Scientist: The surface this antibody Fv covers is a strand and its neighbouring loops on a bacterial DUF952 domain-containing protein, where hydrophobic side chains lie beside glutamates.

The target is: MLLDIYKILTIEQWEKAQETGQVKVPLDEKDGFIHLSTATQLAATLSFFFEDCETLILLELKQQEFKETLIFEAPSPKDTRNSPFPHLYAPLNIAQVSKVWEIERGAFLLPKEILLKAEHS

The starting design is: VH: EVQLVQSGAEVKKPGESLKISCKGSGYDFTSFPIGWVRQMPGKGLEWMGYIFASVGVSRYSEKFKVQVTISADKSISTAYLQWSSLKASDTAMYYCARLMVGENYTLILDVWGQGTLVTVSS VL: DIVMTQTPLSLSVTPGQPASISCRSSQSFENSFGLSFLHWYLQKPGQSPQLLIYELSNRFSGVPDRFSGSGSGTDFTLKISRVEAEDVGVYYCMQTFYGPYTFGQGTKVEIK

The predicted pose of the binder on its target:
Amino acid sequence: MLLDIYKILTIEQWEKAQETGQVKVPLDEKDGFIHLSTATQLAATLSFFFEDCETLILLELKQQEFKETLIFEAPSPKDTRNSPFPHLYAPLNIAQVSKVWEIERGAFLLPKEILLKAEHS
Amino acid sequence: EVQLVQSGAEVKKPGESLKISCKGSGYDFTSFPIGWVRQMPGKGLEWMGYIFASVGVSRYSEKFKVQVTISADKSISTAYLQWSSLKASDTAMYYCARLMVGENYTLILDVWGQGTLVTVSS
Amino acid sequence: DIVMTQTPLSLSVTPGQPASISCRSSQSFENSFGLSFLHWYLQKPGQSPQLLIYELSNRFSGVPDRFSGSGSGTDFTLKISRVEAEDVGVYYCMQTFYGPYTFGQGTKVEIK
């Protein structure tokens, strides 16, 4: 069974990705892999890591293109709740993006399609 | 045929350094992480960590993070487990294993090396 | 750290009879997707471990269909429908849901 996988970007990061063809985020470059989220993880990710952003870009990724380079593994460091998150050990090309949403902080709502997937996972 | 071949048994004294190796063949070495598993004499298996050579990322179980170094040389398809100062409690069998990604993207150890016995005694 | 508790620790089986090994996690893997992070390995006498069952219930290539895995909640089971002499060894469950990843303590299977 394959889960749908998501990437959250700032508008500036998405604009740069469209120019270069690749998604690059400073944290991903520091850690050596691309941080992704499942539908069920999106609300927490938005709350913990993007709280100060007014507008964000949400990318849905073509799950079949990540076979051997996508790994669900616990985040580091441990000693807190550390259930697995999807980590991508390959470049993320914009050609791998299947859907794009613009999400505004004032709405606090994920797209309905994603909420339904989160409820059925 | 996919194979992982480990370096031979080692007999060491406390305080000595050691670097054991795990050479992969029959597949694209850089496409799969290599993990390390310890088995103390008469005991079960313990996960130590892994390296993904293509990106140079190592991840460690916290217990082993300061005790060992996991590294690789992708030009010769080889992963390493290294101690700067061995202790008697490091006496164990050490296995390397190739990490396959399952259908739900979990890490699983699909091909194992033959093991390297490390004996540390005064 | 998550403790995986296997029962029994040792099992002596008459050839042709079924065997069942239990593995219990000290903490829930949250949901049904989390159950996929439970795997089984077999270490035959004098050999390296080998993958047996991955992601709860999938048999690895070459593993006979007499082996099956299942689980719910914190309880996981490996079943051997008809034990054969080649099945002797130590069976380990392994969880890869919470860091650090942990194995069960092992269940030794012997033939009577």

What sits on that surface?

Colleague: Numbering each chain sequentially, the heavy-chain loops cover target E68, the strand from L70 to E73, and Y89. Light-chain aromatics gather around target F72, S83 and P84. Every structure and outcome here is computed, and none is measured in an assay.

Scientist: True or false: relative to the start, heavy-chain V101Y+Y105L with light-chain F97V+Y98Q would favor binding.

Colleague: False; predicted binding is far weaker. In the starting CDR3 loops, heavy-chain V101 touches target E68, heavy-chain Y105 lies against target L70 and F72, and the light-chain pair covers target N82 to P84. This design cannot be placed reliably, so no single change can be blamed.

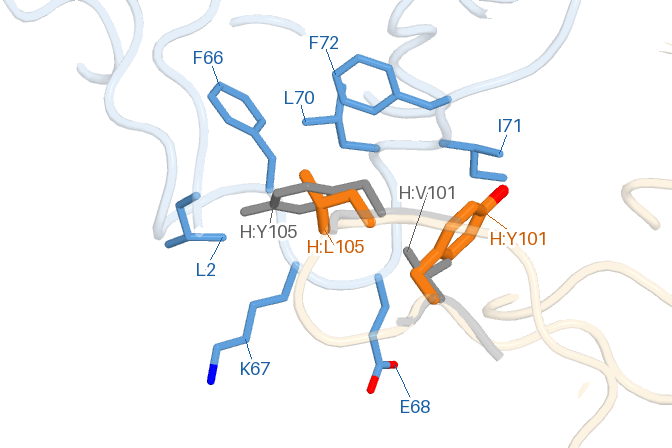
Heavy-chain V101Y+Y105L is overlaid on the earlier pose near target E68, L70 and F72, with old side chains gray, new ones orange and target residues blue. Dashes in these pictures mark polar contacts in a single prediction; the text counts only contacts that most of the models share.

Scientist: Is the heavy-chain S31K+V101I design a weaker or stronger partner for the target?

Colleague: Stronger, by prediction, and it becomes the best design so far. Heavy-chain I101 keeps valine's contact with target E68 and also reaches I71, so its extra carbon may improve hydrophobic packing. Heavy-chain K31 in CDR-H1 only grazes target E68, as serine does, though its positive charge could contribute.

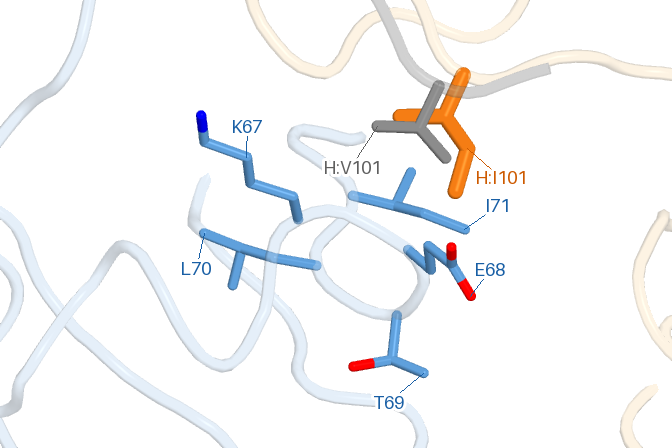
Heavy-chain V101I is shown with target K67 through I71.

Scientist: Does adding light-chain E30V+P100E leave binding unchanged?

Colleague: No, predicted binding goes up, and both changes carry forward. In CDR-L3, light-chain E100 makes a backbone hydrogen bond with target P77, where proline has no lasting contact. Light-chain V30 gives up a marginal touch on target S83. Elsewhere, light-chain G99 bonds to the backbone of target D79 and heavy-chain K31 forms a salt bridge with target E68, while light-chain Y98 leaves target N82. Removing proline frees a backbone NH and may let the loop settle against the target.

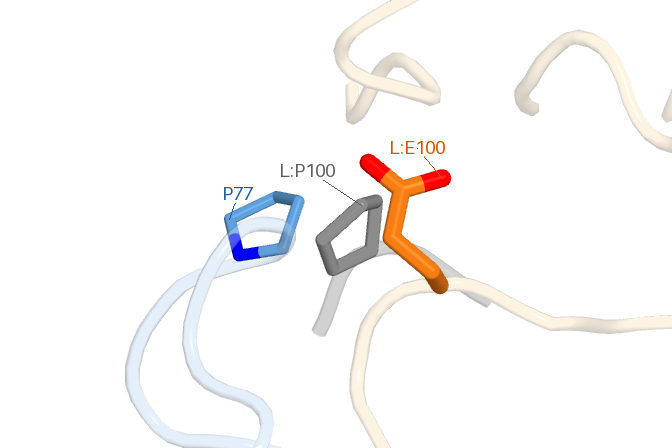
Light-chain P100E is shown beside target P77.

Scientist: True or false: light-chain F33M+F37L+F97Q+G99F would improve on the best design so far.

Colleague: False; modelled binding falls sharply. The original phenylalanines together cover target L3, F72, S83 and P84, and the glycine bonds to target D79. No dependable pose emerges, so lost aromatic packing and crowding at the glycine's position are only possibilities.

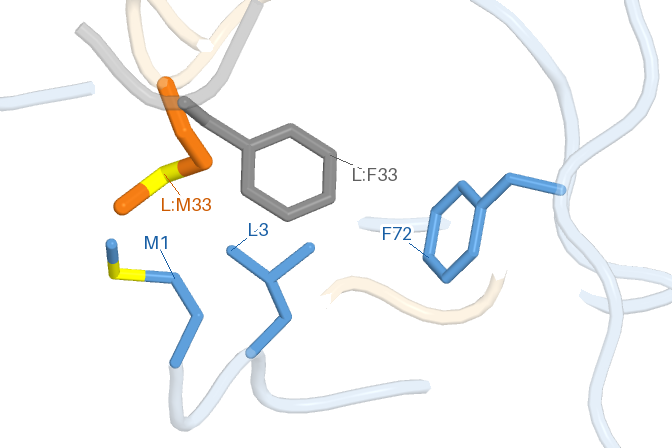
Light-chain F33M is shown with target M1, L3 and F72.

Scientist: Does heavy-chain Y105R with light-chain S32F make a weaker or stronger partner?

Colleague: Much weaker, the prediction says. Arginine keeps tyrosine's backbone bond with target F72 and adds hydrogen bonds to the backbone of F66 and K67, but no longer packs against Q63 and K67. Heavy-chain R59 also loses its packing on target E73 and its bond to A74. Light-chain position 32 stays out of steady contact. With gains as well as losses, the contacts don't readily explain so large a drop.

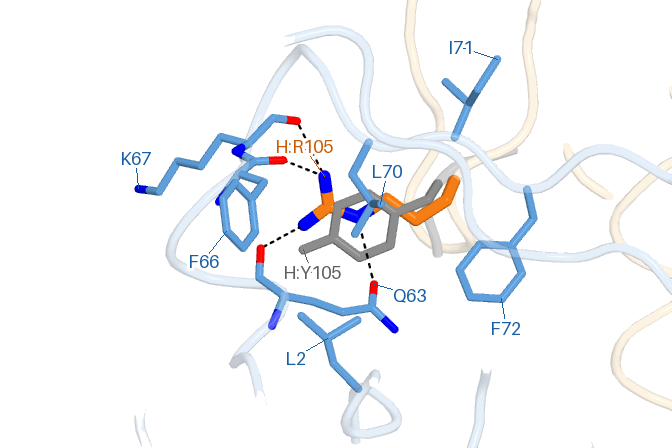
Heavy-chain Y105R is shown among target Q63, F66, K67 and F72.

Scientist: Does heavy-chain V57I+Y105F leave binding unchanged?

Colleague: No, computed binding goes down steeply. Phenylalanine preserves the ring's packing but lacks the hydroxyl, and the hydrogen bond to the backbone of target Q63 disappears. In CDR-H2, heavy-chain position 57 trades target Y89 for G32. Bonds to the backbone of target M1 and D79 go too. The hydroxyl may matter, but this pair doesn't isolate it.

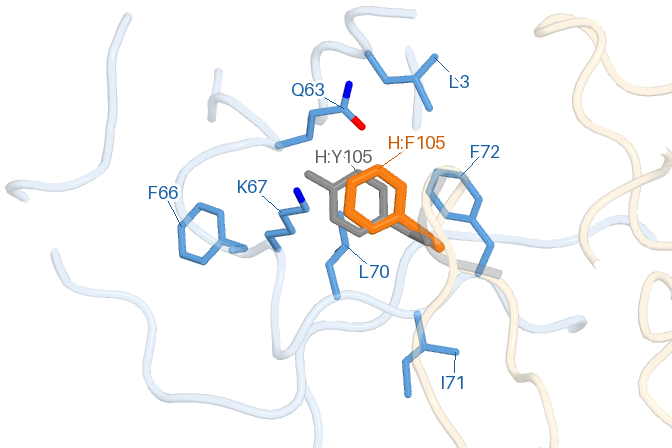
Heavy-chain Y105F is shown with target Q63, K67, L70 and F72.

Scientist: True or false: heavy-chain V55I with light-chain F33M+F37N+Y98L would favor binding.

Colleague: False; it is expected to weaken binding. In CDR-L1, light-chain M33 keeps target L3 but loses F72, and light-chain N37 loses both target F72 and P84. Heavy-chain I55 touches target Y89 just as valine does. Light-chain L98 reaches more of the target loop than tyrosine, including N82 to P84, but that may not make up for uncovering F72.

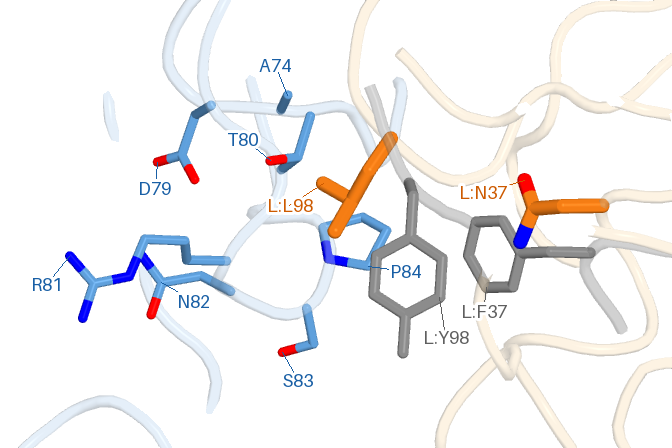
Light-chain F37N+Y98L is shown with target A74 and D79 through P84.

Scientist: Is the light-chain F33W+F37V design a weaker or stronger partner?

Colleague: Weaker, as modelled. Tryptophan holds on to target L3 and F72 and adds M1, while valine loses phenylalanine's contact with target F72 and P84. That suggests light-chain position 37 needs a ring's reach, which extra bulk nearby doesn't replace.

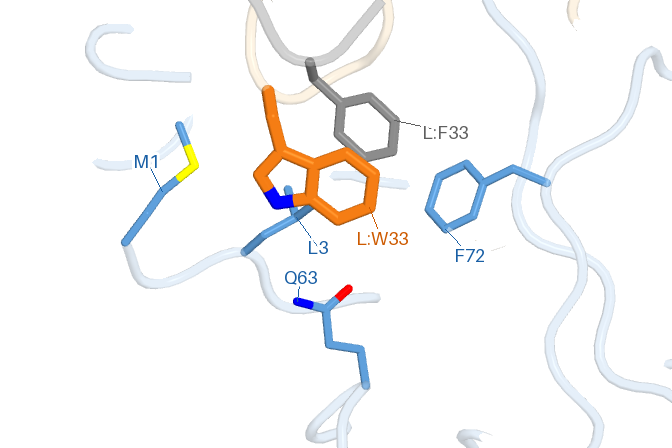
Light-chain F33W is shown beside target M1, L3 and F72.

Scientist: Does light-chain Y98L+G99P leave binding unchanged?

Colleague: No, predicted binding drops a long way. Leucine keeps target T80 and swaps R81 for N82 and S83. Proline touches target A74, but glycine's backbone bond to target D79 is lost, as is the bond from light-chain E100 to target P77. Proline is rigid and has no backbone NH, so it may disturb how these loops pair.

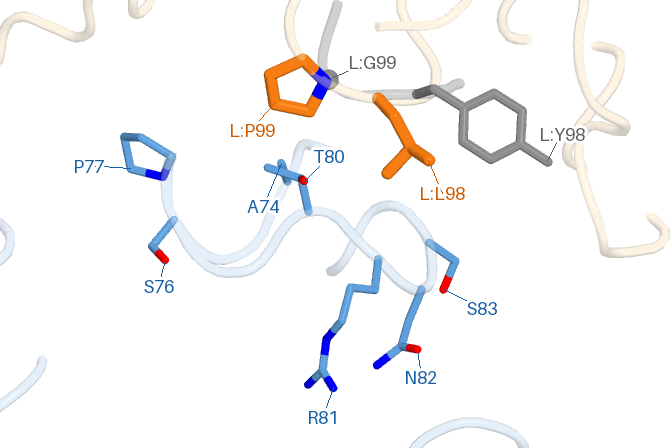
Light-chain Y98L+G99P is shown with target A74, P77 and T80 through S83.

Scientist: True or false: heavy-chain I101Y with light-chain N31S+Y98E+G99V would favor binding.

Colleague: False; it is predicted to disfavor binding strongly. Beforehand, isoleucine rests on target E68 and I71, tyrosine on target T80 and R81, and glycine bonds to target D79, while asparagine has no stable contact. The new design has no trustworthy placement. A ring may be too bulky at heavy-chain position 101, though the other changes cloud that reading.

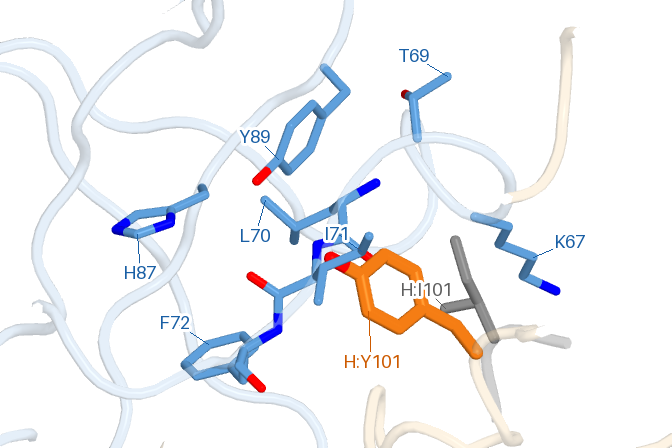
Heavy-chain I101Y is overlaid on the earlier pose near target T69, I71 and Y89.

Scientist: Is heavy-chain F52A+I101F a weaker or stronger partner?

Colleague: Far weaker, by prediction. Alanine removes the CDR-H2 ring that spans target I71 and Y89, and phenylalanine replaces the isoleucine beside target E68 and I71. The pose is too uncertain to give new contacts. Either change could spoil the fit around target I71.

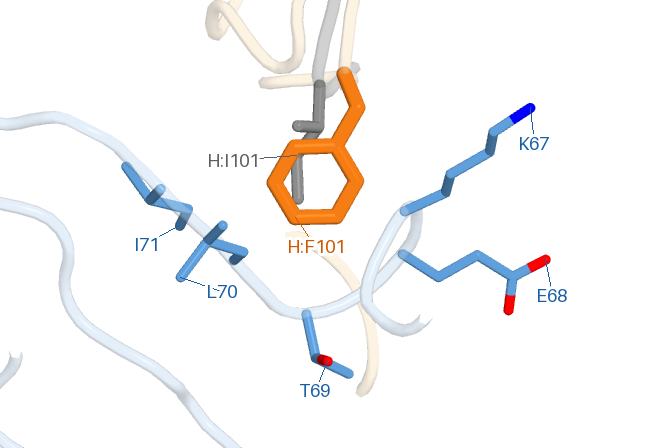
Heavy-chain I101F is overlaid on the earlier pose beside target K67 through I71.

Scientist: Does heavy-chain D28T+N104F+I108V with light-chain F60A leave binding unchanged?

Colleague: Yes, computed binding is about the same, so the best design so far stands. Heavy-chain F104 in CDR-H3 leans on target M1, where asparagine makes a hydrogen bond to the backbone. The other changed positions have no persistent contact before or after. Heavy-chain Y105 gains target I71, while the light-chain backbone bonds to target P77 and D79 vanish, so those bonds seem replaceable.

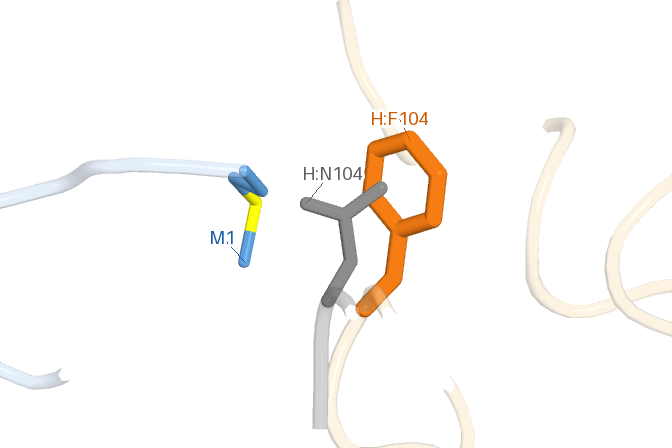
Heavy-chain N104F is shown beside target M1.

Scientist: True or false: heavy-chain R59V with light-chain Y98H would favor binding.

Colleague: False; expected binding is much weaker. The CDR-H2 arginine forms a salt bridge with target E73 and bonds to the backbone of A74, and valine's side chain can do neither. Histidine puts a smaller ring where tyrosine meets target T80 and R81. Lost charge pairing is a plausible cause, but there is no reliable pose to check it against.

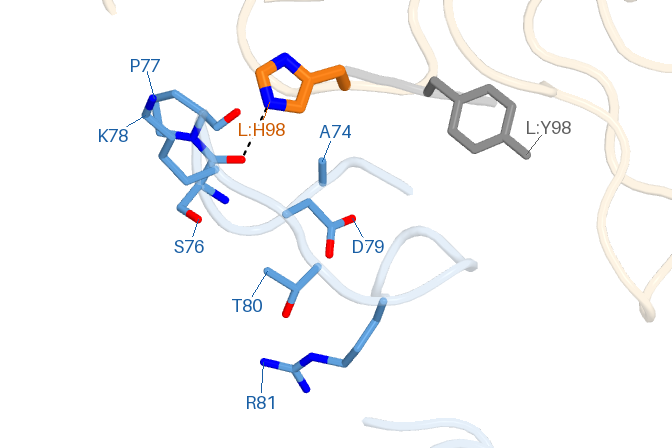
Light-chain Y98H is shown with target A74 and S76 through R81.

Scientist: Is the heavy-chain F52M+Y105V design a weaker or stronger partner?

Colleague: Much weaker, as modelled. Methionine keeps target Y89 but loses I71. Valine keeps target L70 and F72, backbone bond included, but loses Q63 and K67. Heavy-chain N104 also lets go of target M1. The rings appear to bridge patches that these smaller side chains cannot.

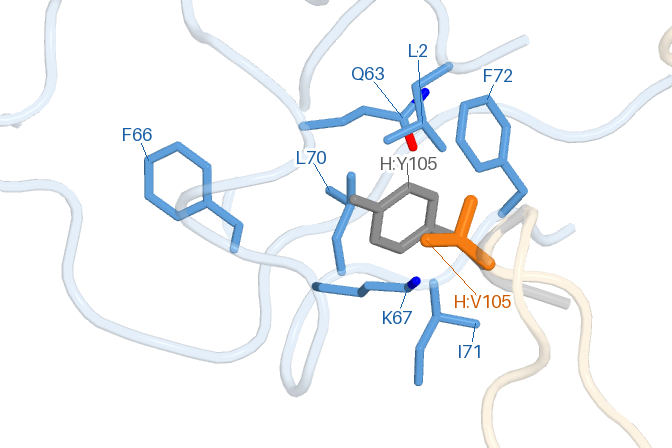
Heavy-chain Y105V is shown with target Q63, K67, L70 and F72.

Scientist: Does heavy-chain V55N+V57I with light-chain S32P+G99I leave binding unchanged?

Colleague: No, predicted binding goes up, making this the best design so far. The pose shifts. Heavy-chain N55 replaces packing on target Y89 with a hydrogen bond to its backbone, and heavy-chain I57 reaches target A90 as well as Y89. Light-chain P32 meets target S83, where serine has no regular contact. Light-chain I99 moves its backbone bond from target D79 to A74 and nestles against target F33 and E73. Heavy-chain R59 gives up its salt bridge and lies against target Y89. Heavy-chain V57I also appears in a design predicted to be far weaker, so the credit belongs to the combination.

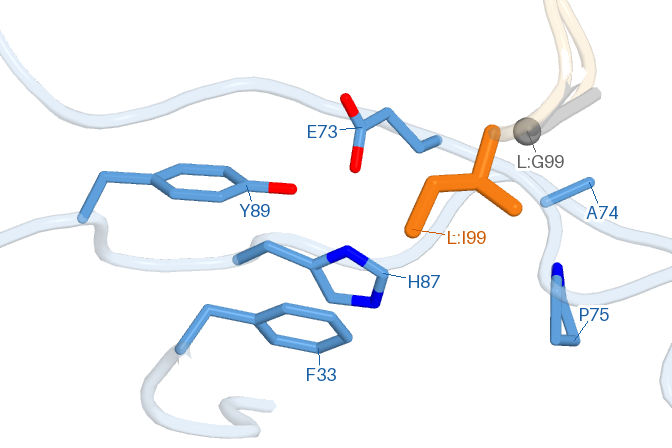
Light-chain G99I is shown near target F33, E73 and A74, with the old binder laid onto the new pose.

Scientist: Which design is best overall?

Colleague: That one, carrying heavy-chain S31K+V55N+V57I+V101I and light-chain E30V+S32P+G99I+P100E. It is predicted to bind far better than the start, with moderate confidence in its interface.

Its sequence is: VH: EVQLVQSGAEVKKPGESLKISCKGSGYDFTKFPIGWVRQMPGKGLEWMGYIFASNGISRYSEKFKVQVTISADKSISTAYLQWSSLKASDTAMYYCARLMIGENYTLILDVWGQGTLVTVSS VL: DIVMTQTPLSLSVTPGQPASISCRSSQSFVNPFGLSFLHWYLQKPGQSPQLLIYELSNRFSGVPDRFSGSGSGTDFTLKISRVEAEDVGVYYCMQTFYIEYTFGQGTKVEIK

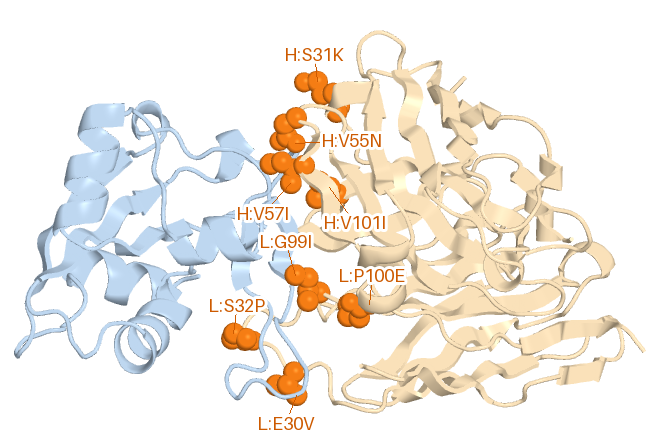
The whole final complex shows the target in pale blue and the binder in pale orange, with side chains that differ from the start as orange spheres.

Scientist: What does this target want from a binder?

Colleague: The predictions favor aromatic cover along its strand and neighbouring loops: heavy-chain F52 over target I71 and Y89, heavy-chain Y105 spanning target Q63, L70 and F72, light-chain F33 and F37 around target F72, and light-chain F97 and Y98 along the loop from target A74 to P84. Every design replacing any of these fares worse, although changes always come in groups, so each position's role is an inference.

They also favor isoleucine rather than a ring at heavy-chain position 101, lysine at heavy-chain position 31 facing target E68, and hydrogen-bond donors for target E73, supplied by heavy-chain Y50 and light-chain Y101. Near target Y89, they favor heavy-chain N55 for the backbone and heavy-chain I57 for packing. Heavy-chain R59 seems worth keeping even without its salt bridge. Light-chain I99 suits the shifted pose, but designs with phenylalanine, valine or proline there fare far worse, so hydrophobicity alone is no guide. The predictions argue against proline at light-chain positions 99 and 100, and against giving up the rings around target I71 and F72.